# Designing a Minibinder against a Ferric Uptake Regulation Protein

The target was a ferric uptake regulation protein from Chloroflexota, one of a family of metal-sensing transcriptional regulators. The site spanned two helices and adjoining strands, with exposed hydrophobic side chains bordered by charged ones.

Target sequence: MSNHDSPGVIALRRAGYRLTSPRLVILDALENCGGHTTAAELLQAVTTRDPSIGRASVFRTLDLMVKLGIIWTTVQGGSTIHYMLMPQGHHHHIICTGCGLRVEFEDCVLGTLVKSLEERFGFQIEGHLLELYGHCPQCRHKTPPSEGETLP

Starting binder, 89 residues: MKKSSFEEEIFQAFKKELKSKLREFSEEKNDDIVEKLLAFLDDENNEFEDVFFGLRHFQRRSRDPELRELLKKEREIFLRLMDFIDENQ

This is the structural model for those sequences.
Amino acid sequence: MSNHDSPGVIALRRAGYRLTSPRLVILDALENCGGHTTAAELLQAVTTRDPSIGRASVFRTLDLMVKLGIIWTTVQGGSTIHYMLMPQGHHHHIICTGCGLRVEFEDCVLGTLVKSLEERFGFQIEGHLLELYGHCPQCRHKTPPSEGETLP
Amino acid sequence: MKKSSFEEEIFQAFKKELKSKLREFSEEKNDDIVEKLLAFLDDENNEFEDVFFGLRHFQRRSRDPELRELLKKEREIFLRLMDFIDENQ
């Protein structure tokens, strides 16, 4: 861990929010889960760290962090919501459909495209999620996952 | 975390009412987010936490202002129900 504030802390400050104990506890819990967790796991981790934080307070805080682009949600397995800590409100994955390997890549790949779209449409683009699916080097040398396999 | 039968009853009623509202919405408009959300809510494996955060997830992805407002209101109702349950453990 560096001595610098985490991206989530910086984003909260920039948006004008105070760094309350629930907000800091939740960010720390999410970071300790590798920046990716389920709601149930996060609630347990928060309760373990500070039992005085109520469930509704956790839910309100997560809602705020999603609104601010600090964390992002995805649905996995059809019904389970996962939370991901998102530096700068952007998140890019390549997901192996054979083994579930996830690779993240840098925003600079899309930087010129995003600027072009802002100019063309007059939007201030505040974030995006890009997920790509395919086969990692290990899986592309094996049987393709087209028969009976589902995305992870 | 172990949930009481009272808590479970409240969240099942919430889900039932939400599904009814979404079906009425889909009778008026074709919307792929509504279809995905109904499938999400029909999955018996989700926990109540998944329902709340699913509403936020699908609201963020919706292009329809009426659906976005509906999901915002339903999340507010959920939080009030959670406050009530937690206060009356």
């Amino acid at each position: 861990m560096s001595n610098h504030d985490s991206p989530g802390v910086i984003a909260l400050r920039r948006a004008g929010y105070r760094l309350t104990s629930p907000r800091l506890v939740i960010l720390d819990a999410l970071e300790n889960c590798g920046g990716h967790t389920t709601a149930a796991e996060l609630l347990q981790a928060v309760t373990t760290r500070d039992p005085s934080i109520g469930r509704a307070s956790v839910f309100r805080t997560l809602d705020l962090m999603v609104k601010l682009g600090i964390i992002w949600t995805t649905v996995q397995g059809g019904s389970t919501i996962h939370y991901m800590l998102m530096p700068q409100g952007h998140h890019h994955h390549i997901i192996c459909t054979g083994c579930g390997l996830r690779v993240e890549f840098e925003d600079c790949v899309l930087g010129t495209l995003v600027k072009s779209l802002e100019e063309r449409f007059g939007f201030q683009i505040e974030g995006h999620l890009l997920e790509l699916y395919g086969h990692c080097p290990q899986c592309r040398h094996k049987t393709p996952p087209s028969e009976g396999e589902t995305l992870p | 975390m172990k949930k009481s039968s009272f808590e479970e009853e409240i969240f099942q009623a919430f889900k039932k009412e939400l599904k009814s509202k979404l079906r009425e919405f889909s009778e008026e408009k074709n919307d792929d987010i509504v279809e995905k959300l109904l499938a999400f809510l029909d999955d018996e494996n989700n926990e109540f936490e998944d329902v709340f955060f699913g509403l936020r997830h699908f609201q963020r992805r919706s292009r329809d202002p009426e659906l976005r407002e509906l999901l915002k209101k339903e999340r507010e109702i959920f939080l009030r129900l959670m406050d009530f349950i937690d206060e009356n453990q």

All structures and binding outcomes here are computed predictions, with no affinity measurements behind them.

At the start, binder helix 3 lay across target Phe59, Leu62 and Asp63. Helix 4 formed salt bridges with target Arg55, Arg60 and Asp63, while helix 2 rested against the target's strands. In each round, a script made substitutions in the parent, the best design so far.

## Helices 3 and 4 around target Phe59

Round 1, M1R + F78I, scored level with the parent and was not kept. Binder position 1 made no steady target contact with either side chain. In helix 4, Ile78 lost the contact that Phe78 had made with target Phe59, suggesting that this aromatic pairing was dispensable.

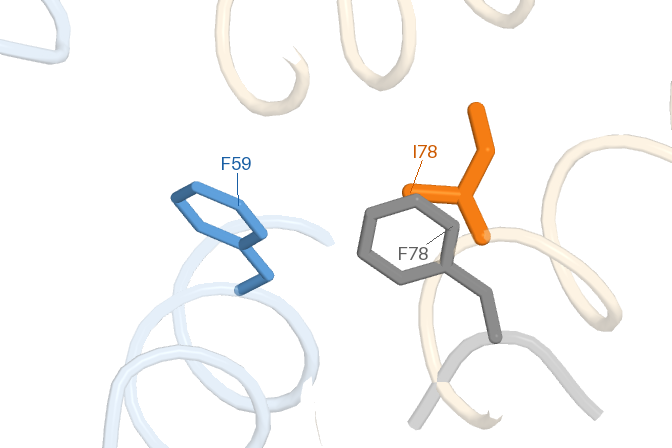
F78I beside target Phe59, with the old side chain gray, the new one orange and target residues blue. Here and below, any dashes link polar atoms that lie close in one sampled model; the text follows the consensus of the predictions, so the two can differ.

In round 2, L79M + D83Y + I85D was inferior by the score. Binder Leu79 had packed against target Phe59 and Arg60, Asp83 had paired with that arginine, and Ile85 had grazed target Arg55. Tyrosine cannot supply the aspartate's negative charge, a possible cause, but the variant had no reliable pose to inspect.

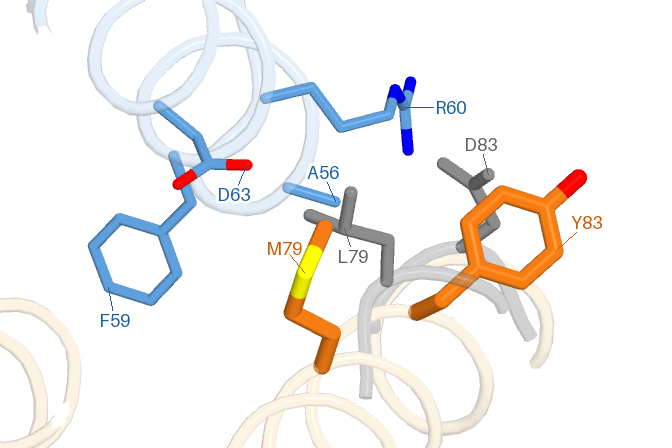
D83Y and L79M with target Ala56, Phe59, Arg60 and Asp63.

F48R + E49L + M82V, in round 3, was far more likely to bind, by the model, and became the parent. Glu49 in helix 3 had held a carboxylate against target Leu43 and Phe59. Leucine instead nestled among target Ala39, Phe59, Leu62 and Tyr83, plausibly sparing the cost of burying a charge. Binder Arg48 packed against target Phe59, despite lying near the like charge of target Arg55, and Val82 retained methionine's partners. No substitution was tested alone, so the credit remained shared.

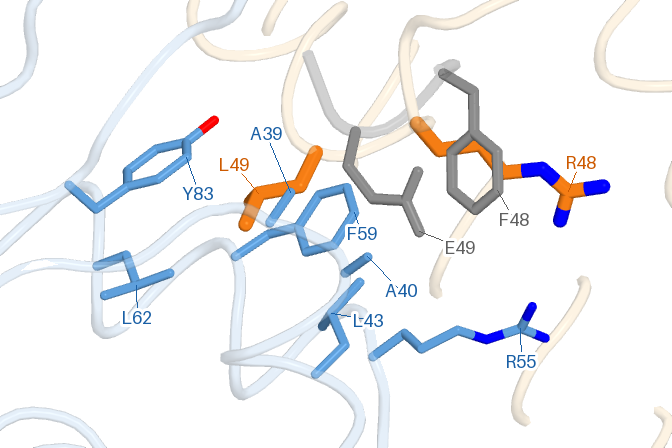
E49L and F48R with target Ala39, Leu43, Arg55, Phe59, Leu62 and Tyr83.

Round 4 introduced L49V + V82L + D83E, which proved far inferior by the score. Binder Val49 touched target Ala39, Ala40 and Phe59 but no longer reached Leu62 or Tyr83. Since binder Leu82 kept the same partners and Glu83 kept the bridge to target Arg60, an underfilled pocket at position 49 was a reasonable inference.

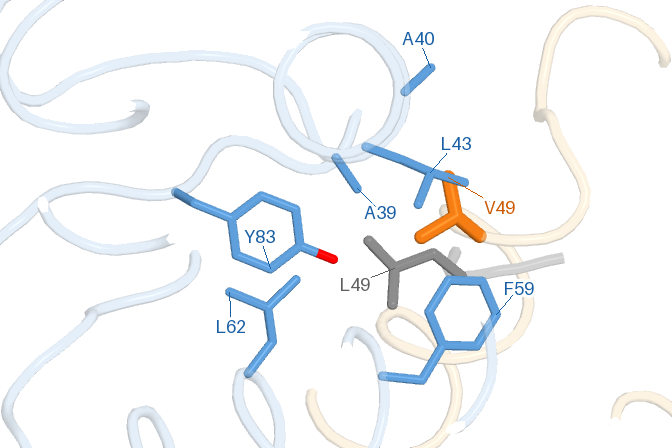
L49V among target Ala39, Ala40, Leu43, Phe59, Leu62 and Tyr83.

With F53M + R61L in round 5, the design was superior by the score, and both substitutions were carried forward. In helix 3, Met53 preserved phenylalanine's contacts with target Leu62, Asp63, Val66 and Tyr83, giving up Thr73. Its flexibility may have let neighbors settle: binder Arg56 gained a salt bridge to target Asp63, and binder His57 a hydrogen bond to target Thr73. Neither residue at binder position 61 made steady contact.

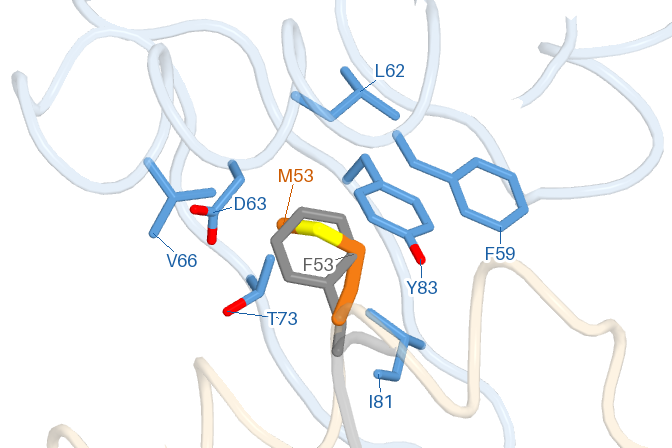
F53M with target Phe59, Leu62, Asp63, Val66, Thr73 and Tyr83.

## The flanks: target arginines and strands

Round 6, N46D + L79W, was far less likely to bind, by the model. Binder loop residue 46 lost its faint contact with target Ser79. Trp79 still lay against target Phe59 and Arg60, but binder Val82 and Asp86 lost their hold on target Arg55. The bulky indole may have displaced the end of helix 4.

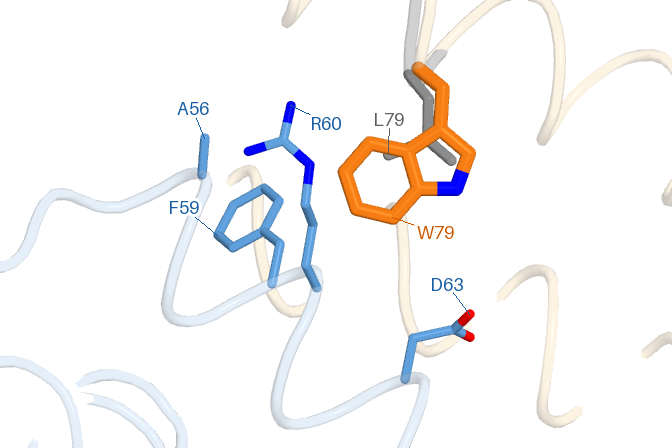
L79W with target Ala56, Phe59, Arg60 and Asp63, the old binder overlaid on the new pose.

E7L + D50G, in round 7, was far inferior by the score. Glu7 in helix 1 had formed a salt bridge with target Arg55, while binder Asp50 had touched target Ile81 and hydrogen-bonded to target Tyr83. Both carboxylates were removed, and glycine may also have loosened helix 3. No dependable pose emerged.

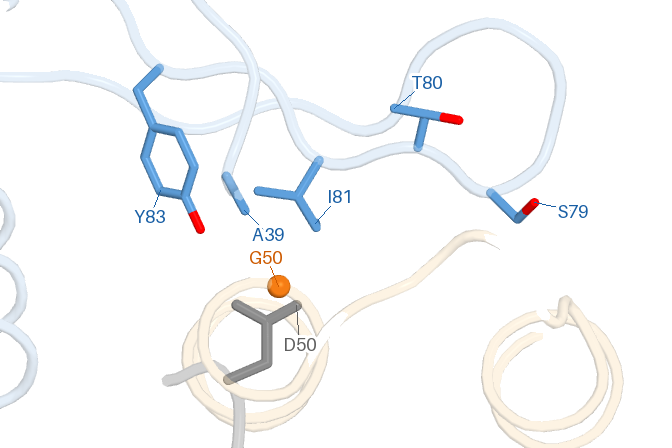
D50G with target Ala39, Ser79, Thr80, Ile81 and Tyr83.

In round 8, F40I + L61R + R75A was superior by the score and replaced the parent. Ile40 in helix 2 covered target Val75, Ser79 and Ile81, as phenylalanine had. The restored binder Arg61 now donated a hydrogen bond to the backbone of target Thr73, and binder Asn46 gained one to the backbone of target Ser79. These bonds may have offset the salt bridge to target Asp63 lost with binder Arg75.

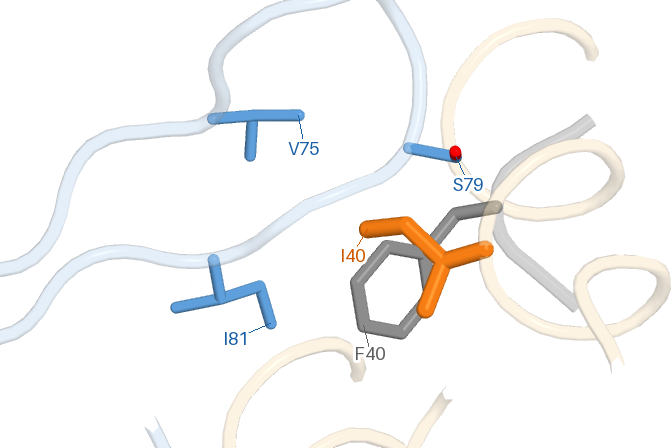
F40I with target Val75, Ser79 and Ile81, the old binder overlaid on the new pose.

## The central patch and its charged rim

Round 9, R56S + L79V, left the score essentially unchanged, so the parent stayed. Binder Ser56 replaced the salt bridge to target Asp63 with a hydrogen bond. Val79 kept leucine's contacts with target Ala56, Phe59 and Arg60, suggesting that a smaller aliphatic side chain sufficed there.

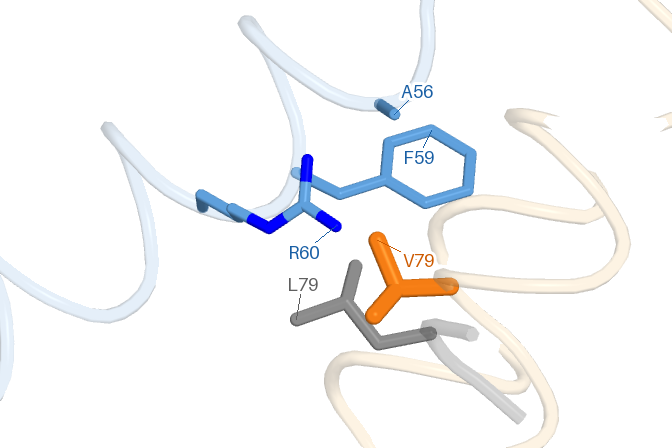
L79V with target Ala56, Phe59 and Arg60.

The model judged round 10, L49I + D83K + I85N, less likely to bind. Binder Ile49 lost target Leu43 and Tyr83, perhaps because its branch lies closer to the backbone than leucine's. Binder Lys83 turned a salt bridge with target Arg60 into a meeting of like charges. Either could have contributed, whereas binder position 85 still only brushed target Arg55.

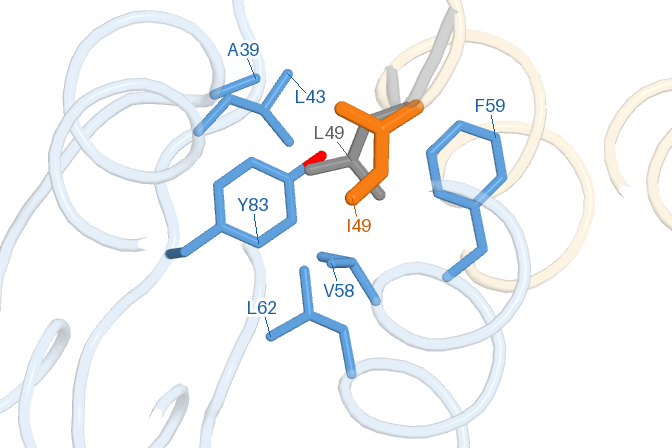
L49I with target Ala39, Leu43, Phe59, Leu62 and Tyr83.

L49M + M53L + D83L, in round 11, was far inferior by the score. It altered both binder side chains contacting target Leu62 and Tyr83 and removed the acid facing target Arg60. Lacking a credible pose, the model could not distinguish poor packing from lost charge pairing.

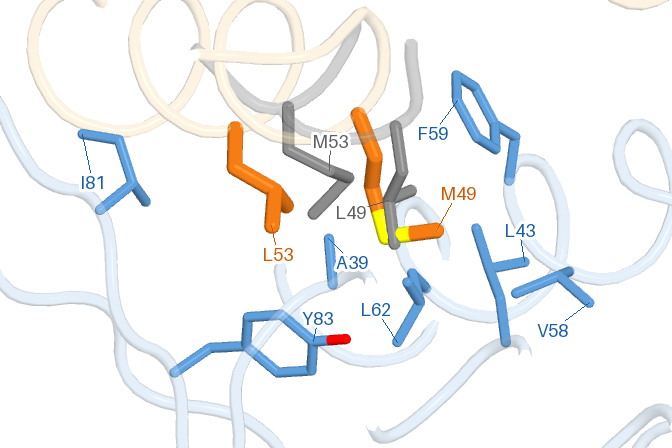
L49M and M53L with target Ala39, Leu43, Phe59, Leu62, Ile81 and Tyr83.

Round 12 brought E47Q + L49K + D86G, which was far less likely to bind, by the model. Binder Glu47 had rested on target Ala39, Ala40 and Leu43, and binder Asp86 had engaged both the side chain and backbone of target Arg55. Glycine forfeited that anchor, and lysine at binder position 49 was ill suited to a hydrophobic pocket. These explanations remained tentative, as the pose was uncertain.

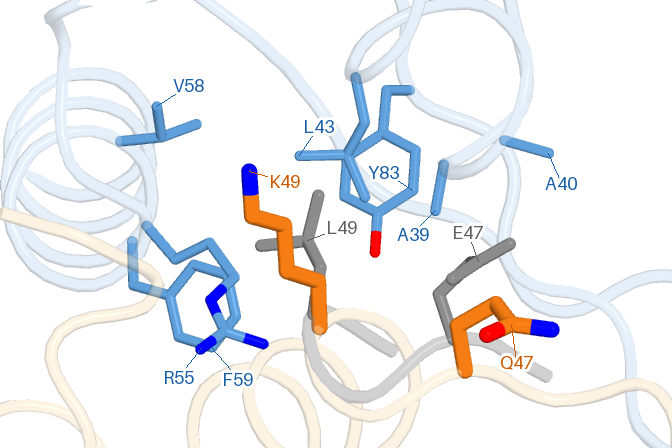
L49K and E47Q with target Ala39, Ala40, Leu43, Arg55, Phe59 and Tyr83, the variant overlaid on the earlier design's pose.

In round 13, E47I + R56M + V82N was comparable to the parent by the score and was not adopted. Ile47 in the binder loop kept glutamate's partners, and Met56 touched target Asp63 without a salt bridge. Binder Asn82 retained target Ala56 and Phe59 but lost Arg55. These positions apparently tolerated quite different chemistry.

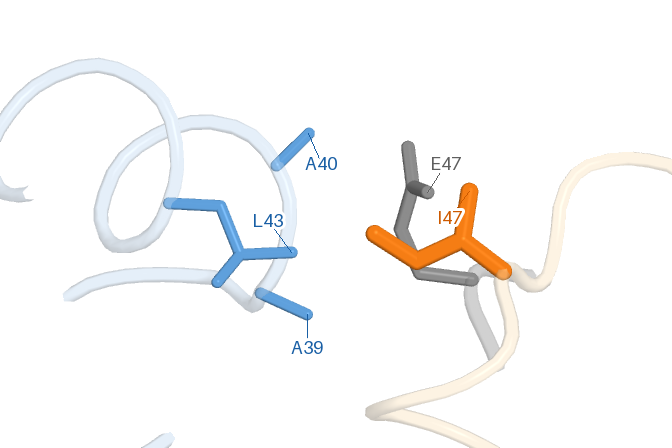
E47I with target Ala39, Ala40 and Leu43.

F52K + R56K, in round 14, was far inferior by the score. Binder Phe52 had packed against target Phe59 and Asp63; lysine instead paired with Asp63 and approached the like charge of target Lys67. Binder Lys56 made no steady contact, the pose shifted, and binder Leu49 slipped off target Ala39 and Leu43. Because serine and methionine had been tolerated at position 56, loss of the aromatic ring was the likelier cause.

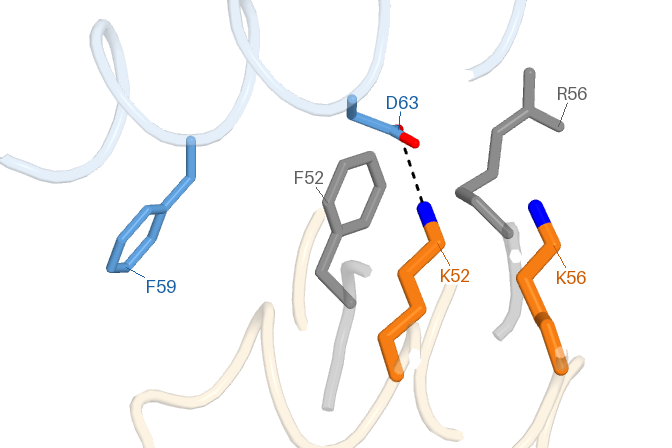
F52K and R56K with target Phe59 and Asp63.

## Helices 2, 3 and 4 at the site's edges

Round 15, A39L + H57F + L79I, was about as likely to bind as the parent, by the model, and was set aside. Leu39 in helix 2 packed against target Gly78, which alanine had only skimmed. Binder Phe57 still lay on target Thr73 and Val75, though without histidine's hydrogen bond, and Ile79 retained leucine's partners. Added hydrophobic contact may have balanced the lost bond.

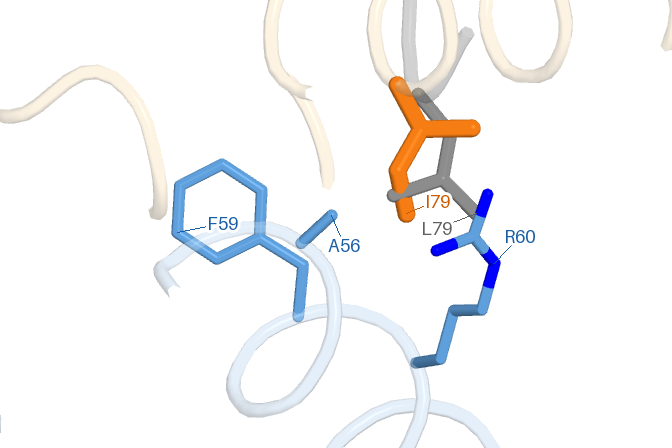
L79I with target Ala56, Phe59 and Arg60.

## The whole interface

The best design came from round 8. It carried F40I + F48R + E49L + F53M + R75A + M82V, was far superior to the start by the score, and had a confidently predicted interface.

Final binder: MKKSSFEEEIFQAFKKELKSKLREFSEEKNDDIVEKLLAILDDENNERLDVFMGLRHFQRRSRDPELRELLKKEAEIFLRLVDFIDENQ

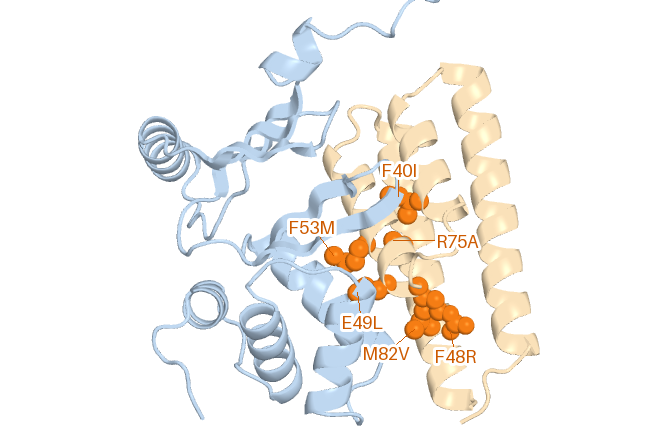
The final complex, with the target pale blue, the binder pale orange and side chains differing from the start as orange spheres.

The predictions favored a hydrophobic center on binder helix 3: leucine at 49 in the pocket beside target Phe59, phenylalanine at 52 and methionine at 53. Helix 4 did best with a modest aliphatic residue at 79 and aspartates at 83 and 86, facing target Arg60 and Arg55. Toward the strands, the favored binder used Ile40 for packing and Asp50 and Arg61 for hydrogen bonds. Binder positions 47, 56 and 57 appeared more permissive.

Although substitutions were always tested in combination, the predictions argued against charged or beta-branched residues at binder position 49, lysine at 52, tryptophan at 79, and removal of the acids at 7, 50, 83 and 86.